Q: A methionine lies among glutamates, arginines and leucines on a helical surface of a YlbF family regulator from unclassified Spirochaetota. That protein, or possibly one domain of it, is the target, and the binder is a nanobody.

Target sequence: MEKYEFIVEKARELARMIENNEITVRYRESVEKMKHDAVAQRLLAELVRIGGELNNISGTDAEMTTGKAELEMLKNEFDNNIIVKDHILAQKEYLDMIKMVQERIKNPEM

Starting nanobody: DVQLVESGGGLVQPGGSLRLSCAASESISKYYFLAWYRQGPGEQRELVAVISLTGNTQYADSVKGRFTISRDNAKNMVYLLMSNLRPEDTAVYYCNRLGDGPWGQGTQVTVSS

This is the structural model for those sequences.
Amino acid sequence: MEKYEFIVEKARELARMIENNEITVRYRESVEKMKHDAVAQRLLAELVRIGGELNNISGTDAEMTTGKAELEMLKNEFDNNIIVKDHILAQKEYLDMIKMVQERIKNPEM
Amino acid sequence: DVQLVESGGGLVQPGGSLRLSCAASESISKYYFLAWYRQGPGEQRELVAVISLTGNTQYADSVKGRFTISRDNAKNMVYLLMSNLRPEDTAVYYCNRLGDGPWGQGTQVTVSS
């Protein structure tokens, strides 16, 4: 019980450090901005949808026309939407931090 | 799911103009990209024009300068204004969100001398 409670308390300390980290705060703020911007929400949904559809489509002239035009339109819209750009960057940085923490817990000699 | 109904097709002489309409059963503002496609006899369906929620457009090379896509979110309409029509523009024209089905019945455009 004592050693178990000590480990749990260290886990709570880690969770608080993650929660208060500027990377976590930036990610949460980006989520709030996304929630209040319908254009940004729709663009993010298209990034997910188009990536999935391109993976499902075999190479053909019709597929190439659709996929290339979709990617060009999507890239242009992405380059001009700061809310979506900031969200994707903040999410990646947050997920990278979480992955590193998980790997260090699994392999403490890193 | 949105139902899209195409109309405005017909028989037109080369060099003529035609405006296609696409009526949606629900708000089109929920779709970021809307597009017109066409399928000629014995051919694969091809993308003709795309319009984004922010109003940016892109066209197939074969129709650049002749066709104009627009969207009217208040009326739930998508339009394709076709000018300087050529026999090779003969096709069934379809309206849909970019890169997805299901397809409506389309509207036939025939350009014939």

How should I read the mutations and their results?

A: All structures and outcomes here are computed predictions, untested by experiment. Numbering runs sequentially along each chain, without an antibody scheme. Each round mutates the parent, the best nanobody so far. The first parent is the starting sequence, which has no reliable placement on the target.

Q: What do K30R and F33P in CDR1 do, together with D100K in CDR3?

A: Predicted binding is reduced. The set adds positive charge and replaces an aromatic ring with proline, but neither version docks convincingly, so contacts cannot explain the result.

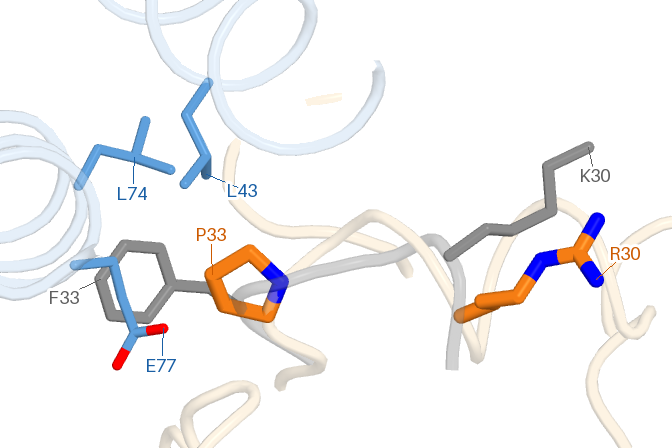
F33P and K30R near target L43, L74 and E77, with the old binder laid onto the new pose, old side chains gray, new ones orange and target residues blue. Here and below, any dashes link polar atoms that lie close in one sampled model; only those that persist from model to model count as bonds in the text.

Q: And K30I alone?

A: It is expected to hurt. A branched hydrocarbon replaces the lysine, and the nanobody's position remains uncertain.

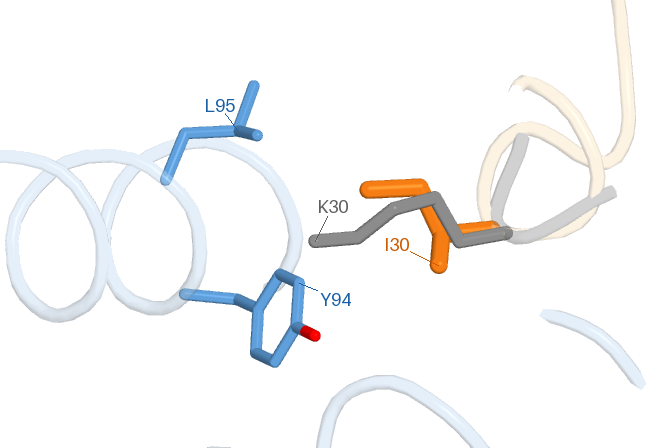
K30I near target Y94 and L95, with the old binder laid onto the new pose.

Q: What about Y32H, also in CDR1?

A: Predicted affinity decreases. Histidine offers a smaller, more polar ring than tyrosine, though there is no dependable interface to show why that matters.

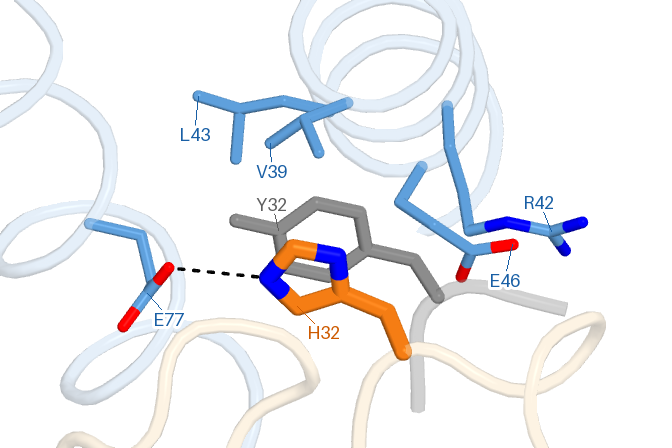
Y32H with target V39, R42, L43, E46 and E77.

Q: How does Y32T fare with T54S in CDR2 and L98F in CDR3?

A: Together they reduce predicted binding. CDR1 loses a ring and CDR3 gains one, but the docking stays unresolved and no single mutation can be blamed.

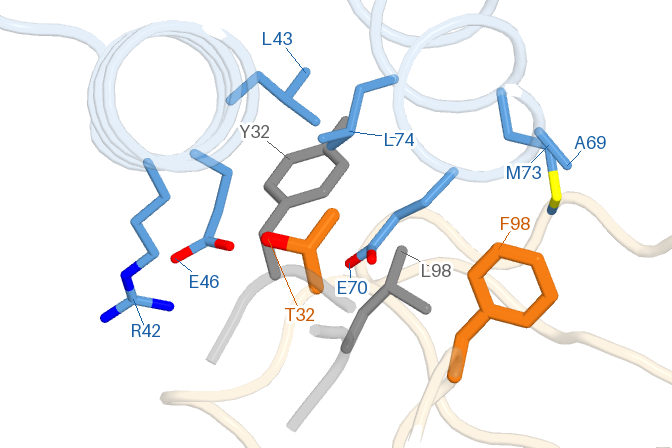
Y32T and L98F with target R42, L43, E46, E70, M73 and L74.

Q: What does Q58L do in CDR2?

A: On this parent, it is expected to hurt. Leucine removes a polar amide, and no trustworthy contacts emerge to explain the loss.

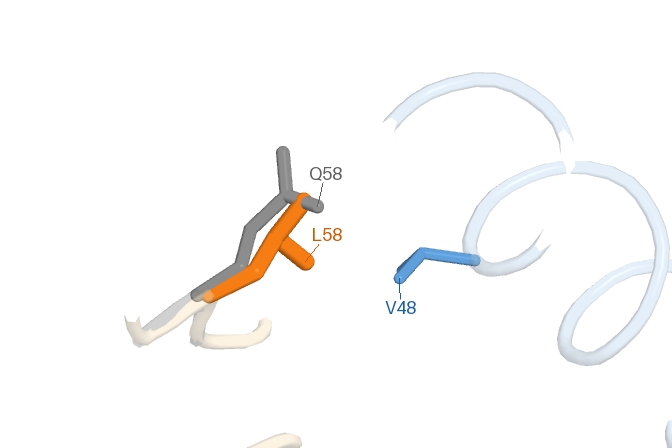
Q58L near target V48, with the old binder laid onto the new pose.

Q: And K30S with G99L in CDR3?

A: The pair lowers predicted affinity. Shortening the lysine and giving position 99 a hydrophobic side chain still leaves the binding mode undefined.

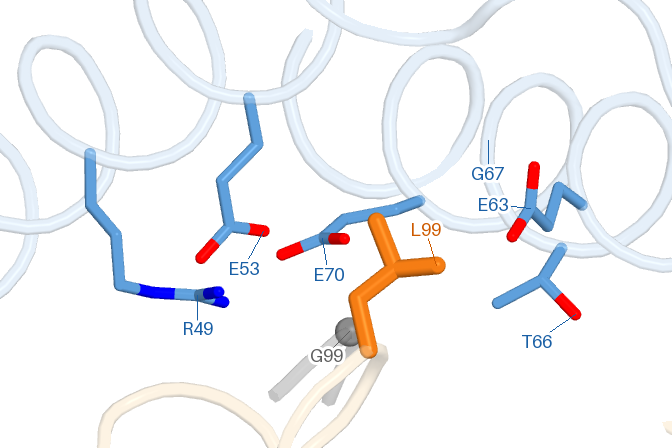
G99L with target R49, E53, E63, T66, G67 and E70.

Q: What happens with G99R?

A: Predicted binding is improved, and this becomes the parent. The nanobody now settles into a credible pose, with R99 forming salt bridges to target E53 and E70. Glycine has no side chain to reach those carboxylates, and pairing with them appears to outweigh the nearby positive charge of target R49.

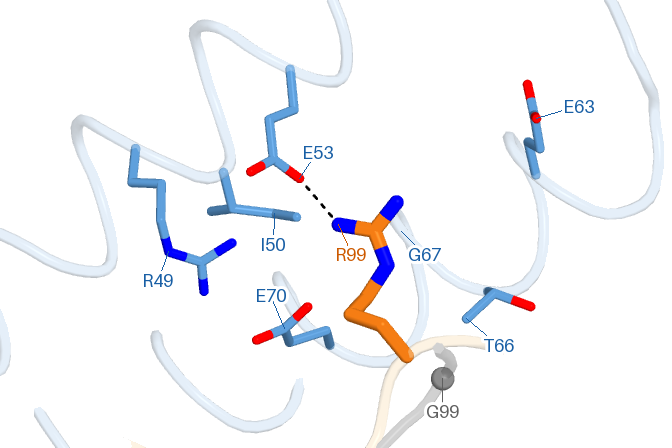
G99R with target R49, I50, E53 and E70, with the old binder laid onto the new pose.

Q: What about Y31N and F33Y in CDR1, with L53N in CDR2?

A: Predicted affinity decreases sharply. In the parent, Y31 grazes target R42, L53 rests against it, and F33 nestles among target E70, M73, L74 and E77. The variant loses its defined pose. All three mutations add polarity, which may suit these close nonpolar contacts poorly.

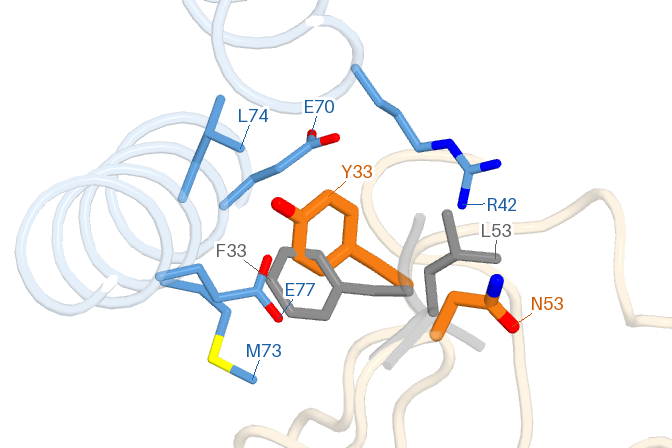
F33Y and L53N with target R42, E70, M73, L74 and E77.

Q: And Y32D with R99N?

A: They are expected to hurt badly, and the docking becomes unreliable. The parent's Y32 lies against target R42, L43, E46, L74 and E77, and hydrogen bonds to E77. Aspartate would bring negative charge toward those glutamates, while the short, neutral N99 cannot keep the salt bridges to target E53 and E70. Either could be responsible.

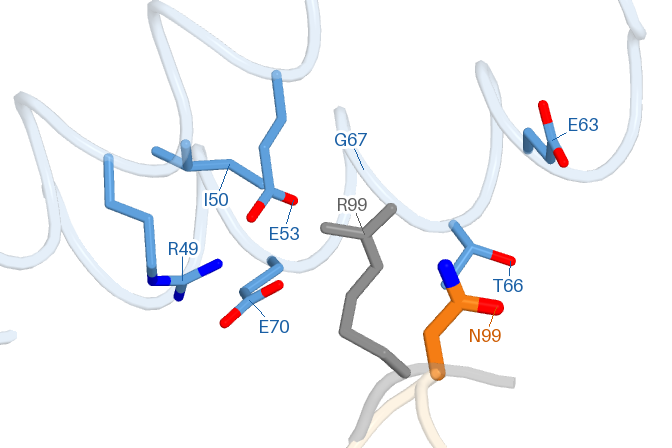
R99N with target R49, E53 and E70, with the variant laid onto the earlier design's pose.

Q: What comes of F33W with S52I in CDR2?

A: Predicted binding is greatly reduced, again without a settled pose. Tryptophan may be too large for the space F33 fills beside target M73 and L74, and isoleucine lacks the hydroxyl that S52 offers target E77. Their effects cannot be separated.

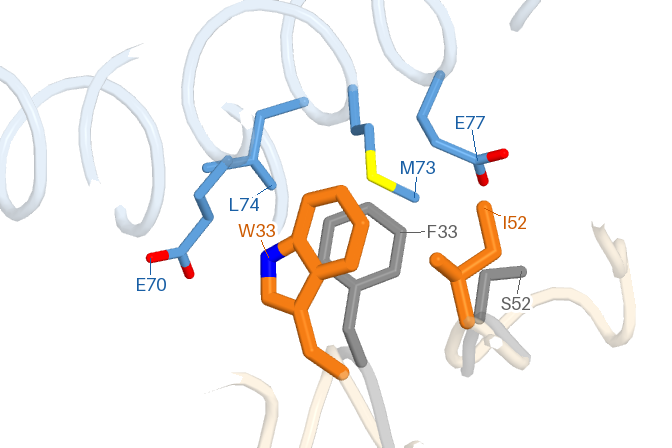
F33W and S52I with target E70, M73, L74 and E77, with the variant laid onto the earlier design's pose.

Q: How about K30N, Q58L and D100S together?

A: Predicted affinity increases, and all three are carried forward. Where K30 has a backbone hydrogen bond to target R42, N30 also hydrogen bonds to it. Q58 only brushes target M73, whereas L58 sits against A69, E70 and M73. Position 100 sheds its negative charge and trades a light touch on target T66 for one on R49.

The pose also moves. Binder F33, framework L47 and S52 gain packing against target E46, E70 and E77 respectively, while Y32 leaves target E46 and L74, and L53 leaves R42. Leucine plausibly suits the methionine, but Q58L alone reduces predicted binding on the starting sequence, so any benefit seems to depend on context.

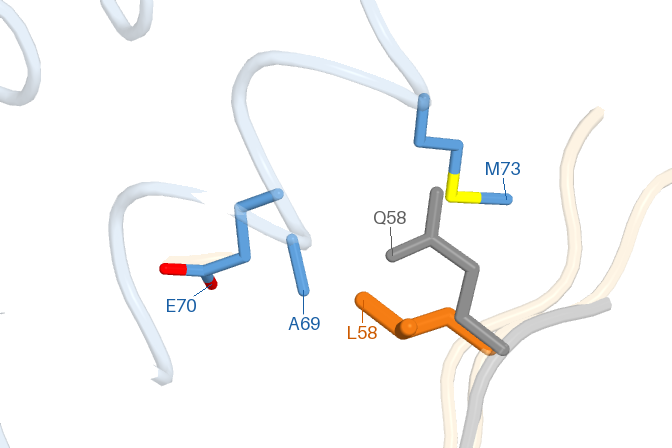
Q58L with target A69, E70 and M73, with the old binder laid onto the new pose.

Q: What does R99L do to this parent?

A: It is expected to hurt. Leucine keeps the backbone hydrogen bond to target R49 and the packing against L54 and E70, but forfeits the salt bridges to E53 and E70. Binder L98 picks up contact with target E70 as L58 loses it. Hydrophobic contact alone apparently cannot replace arginine's polar tip.

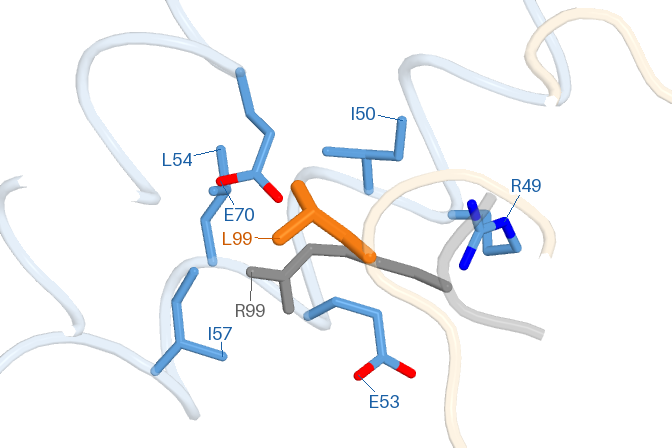
R99L with target R49, I50, E53, L54, I57 and E70.

Q: And R97L, L98I and R99Y, all in CDR3?

A: Predicted binding is essentially unchanged, so the parent stays. L97 gives up a salt bridge to target E46 but also ends a close approach between like charges at R49. I98 keeps target I50 and adds E70. Y99 loses arginine's salt bridges, yet lies against target I50, L54, G67 and E70 and hydrogen bonds to the G67 backbone. Framework Y37 also gains a hydrogen bond to target E70. Gains and losses seem to balance, so charge at 99 is dispensable in this combination.

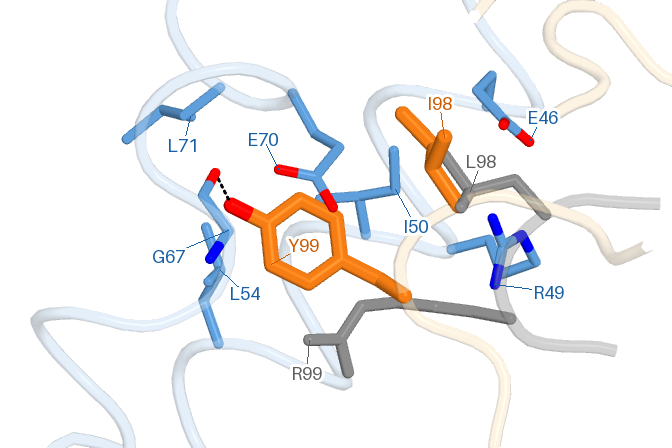
R99Y and L98I with target E46, R49, I50, L54, G67 and E70.

Q: What about I51L and S52G in CDR2?

A: They decrease predicted affinity. Either residue at 51 merely skims target M73. Glycine at 52 does the same, losing serine's hydrogen bond and packing with target E77. That is the likelier cause, although the mutations come together and other contacts rearrange, including binder L58 leaving target E70.

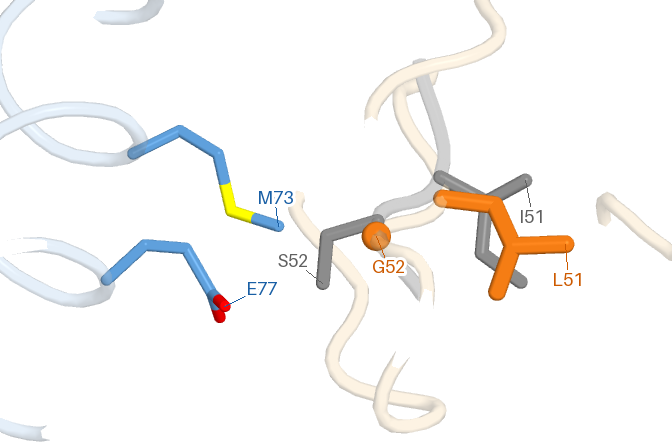
S52G and I51L with target M73 and E77.

Q: How do Y32R, N56K in CDR2 and S100Y fare?

A: Predicted binding is reduced by a large margin. R32 forms a salt bridge with target E77, but loses tyrosine's contact with L43 and puts positive charge beside R42. K56 rests against target M73 and N76 in place of asparagine's hydrogen bond to E77, and binder S52 loses its bond to E77 too. Y100 finds no lasting partner. The new salt bridge seems a poor exchange for those neutral hydrogen bonds.

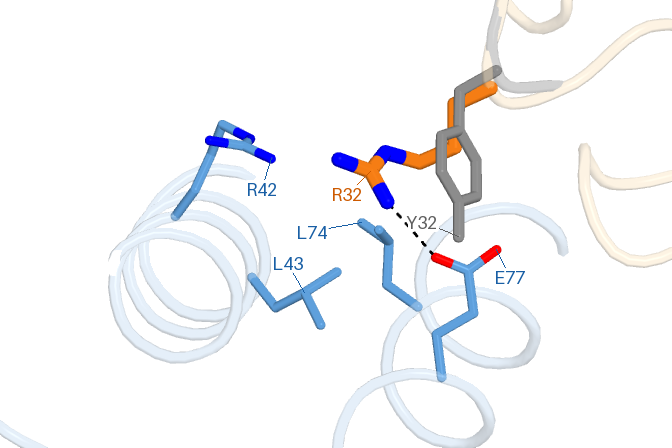
Y32R with target R42, L43, L74 and E77, with the old binder laid onto the new pose.

Q: And Y32I, F33L and L98I?

A: These are expected to hurt substantially. I32 still meets target R42, L43 and E77 and adds L74, but cannot hydrogen bond to E77. L33 keeps target M73 and L74 while exchanging E46 and E77 for E70. I98 moves from target I50 to E70, and binder R97 loses its salt bridge to E46. Smaller aliphatic groups may fill this surface less well than the rings, though no mutation is isolated.

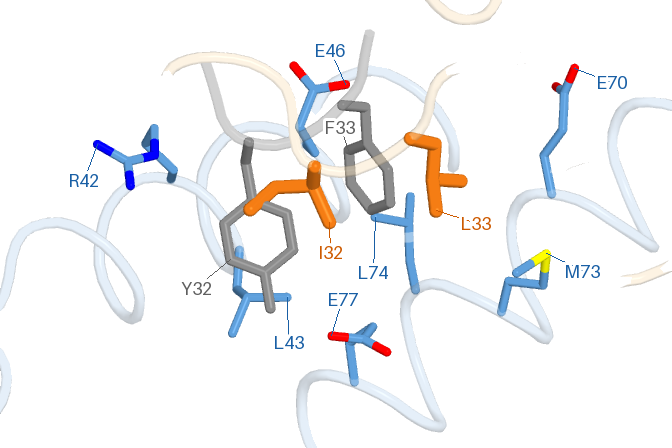
Y32I and F33L with target R42, L43, E46, M73, L74 and E77.

Q: What do G55L in CDR2 and G101T in CDR3 do?

A: Predicted affinity increases, and both are kept. Neither position makes a persistent contact with the target before or after, so contacts do not explain the gain. Replacing glycines might stiffen the loops, but that is conjecture.

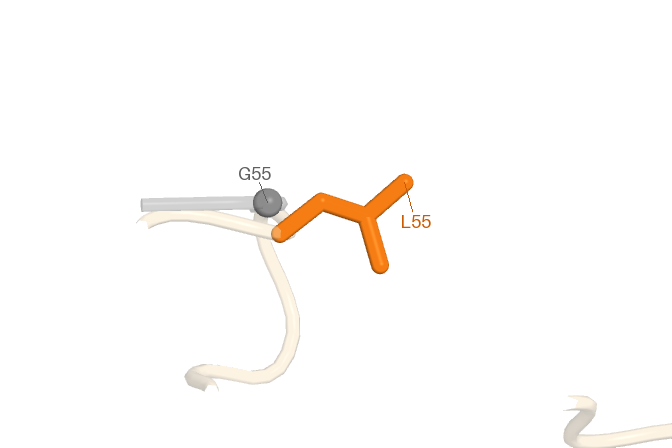
G55L, with no target residue close enough to be drawn.

Q: Which design comes out best overall?

A: The one carrying K30N, G55L, Q58L, G99R, D100S and G101T. Its predicted binding is far better than the start's, though confidence in the modelled interface is only moderate.

Final nanobody: DVQLVESGGGLVQPGGSLRLSCAASESISNYYFLAWYRQGPGEQRELVAVISLTLNTLYADSVKGRFTISRDNAKNMVYLLMSNLRPEDTAVYYCNRLRSTPWGQGTQVTVSS

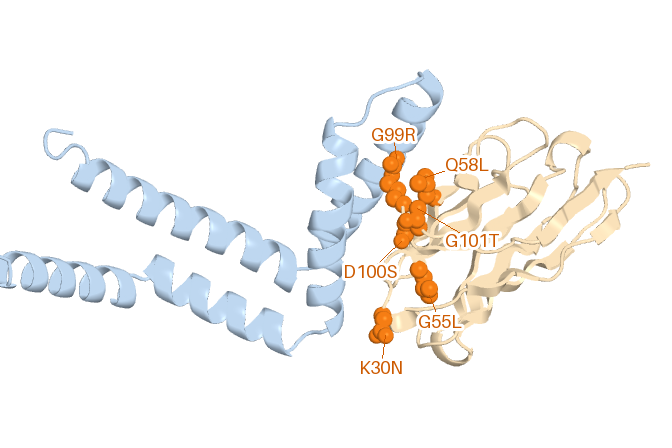
The whole final complex, target pale blue and binder pale orange, with side chains that differ from the start as orange spheres.

Q: What does this target want from a binder?

A: The predictions favor a long side chain with a polar tip at binder position 99. Arginine has the clearest support, ending up against target L54 and salt bridged to E70, while tyrosine is tolerated alongside other CDR3 mutations. Next to it, binder L98 covers target I50, R97 pairs with E46, and the backbone at 98 and 99 hydrogen bonds to R49.

In CDR1 they favor the original rings, with Y32 against target R42 and L43, and F33 against E46, I50, M73, L74 and E77. Binder N30 and the S29 backbone hydrogen bond to target R42. Target E77 draws neutral hydrogen bond donors, namely binder Y32, S52, T54 and N56. Hydrophobic side chains complete the interface, with binder V50 and L58 at target M73, L47 at T66 and E70, and L53 at V39.

The predictions argue against a purely hydrophobic side chain at 99, replacing the rings at 32 and 33, stripping donors from around target E77, and placing arginine at 32 beside target R42. Only the warnings about leucine at 99 and replacing Y32 have support from single mutations, and the others are inferred from combinations.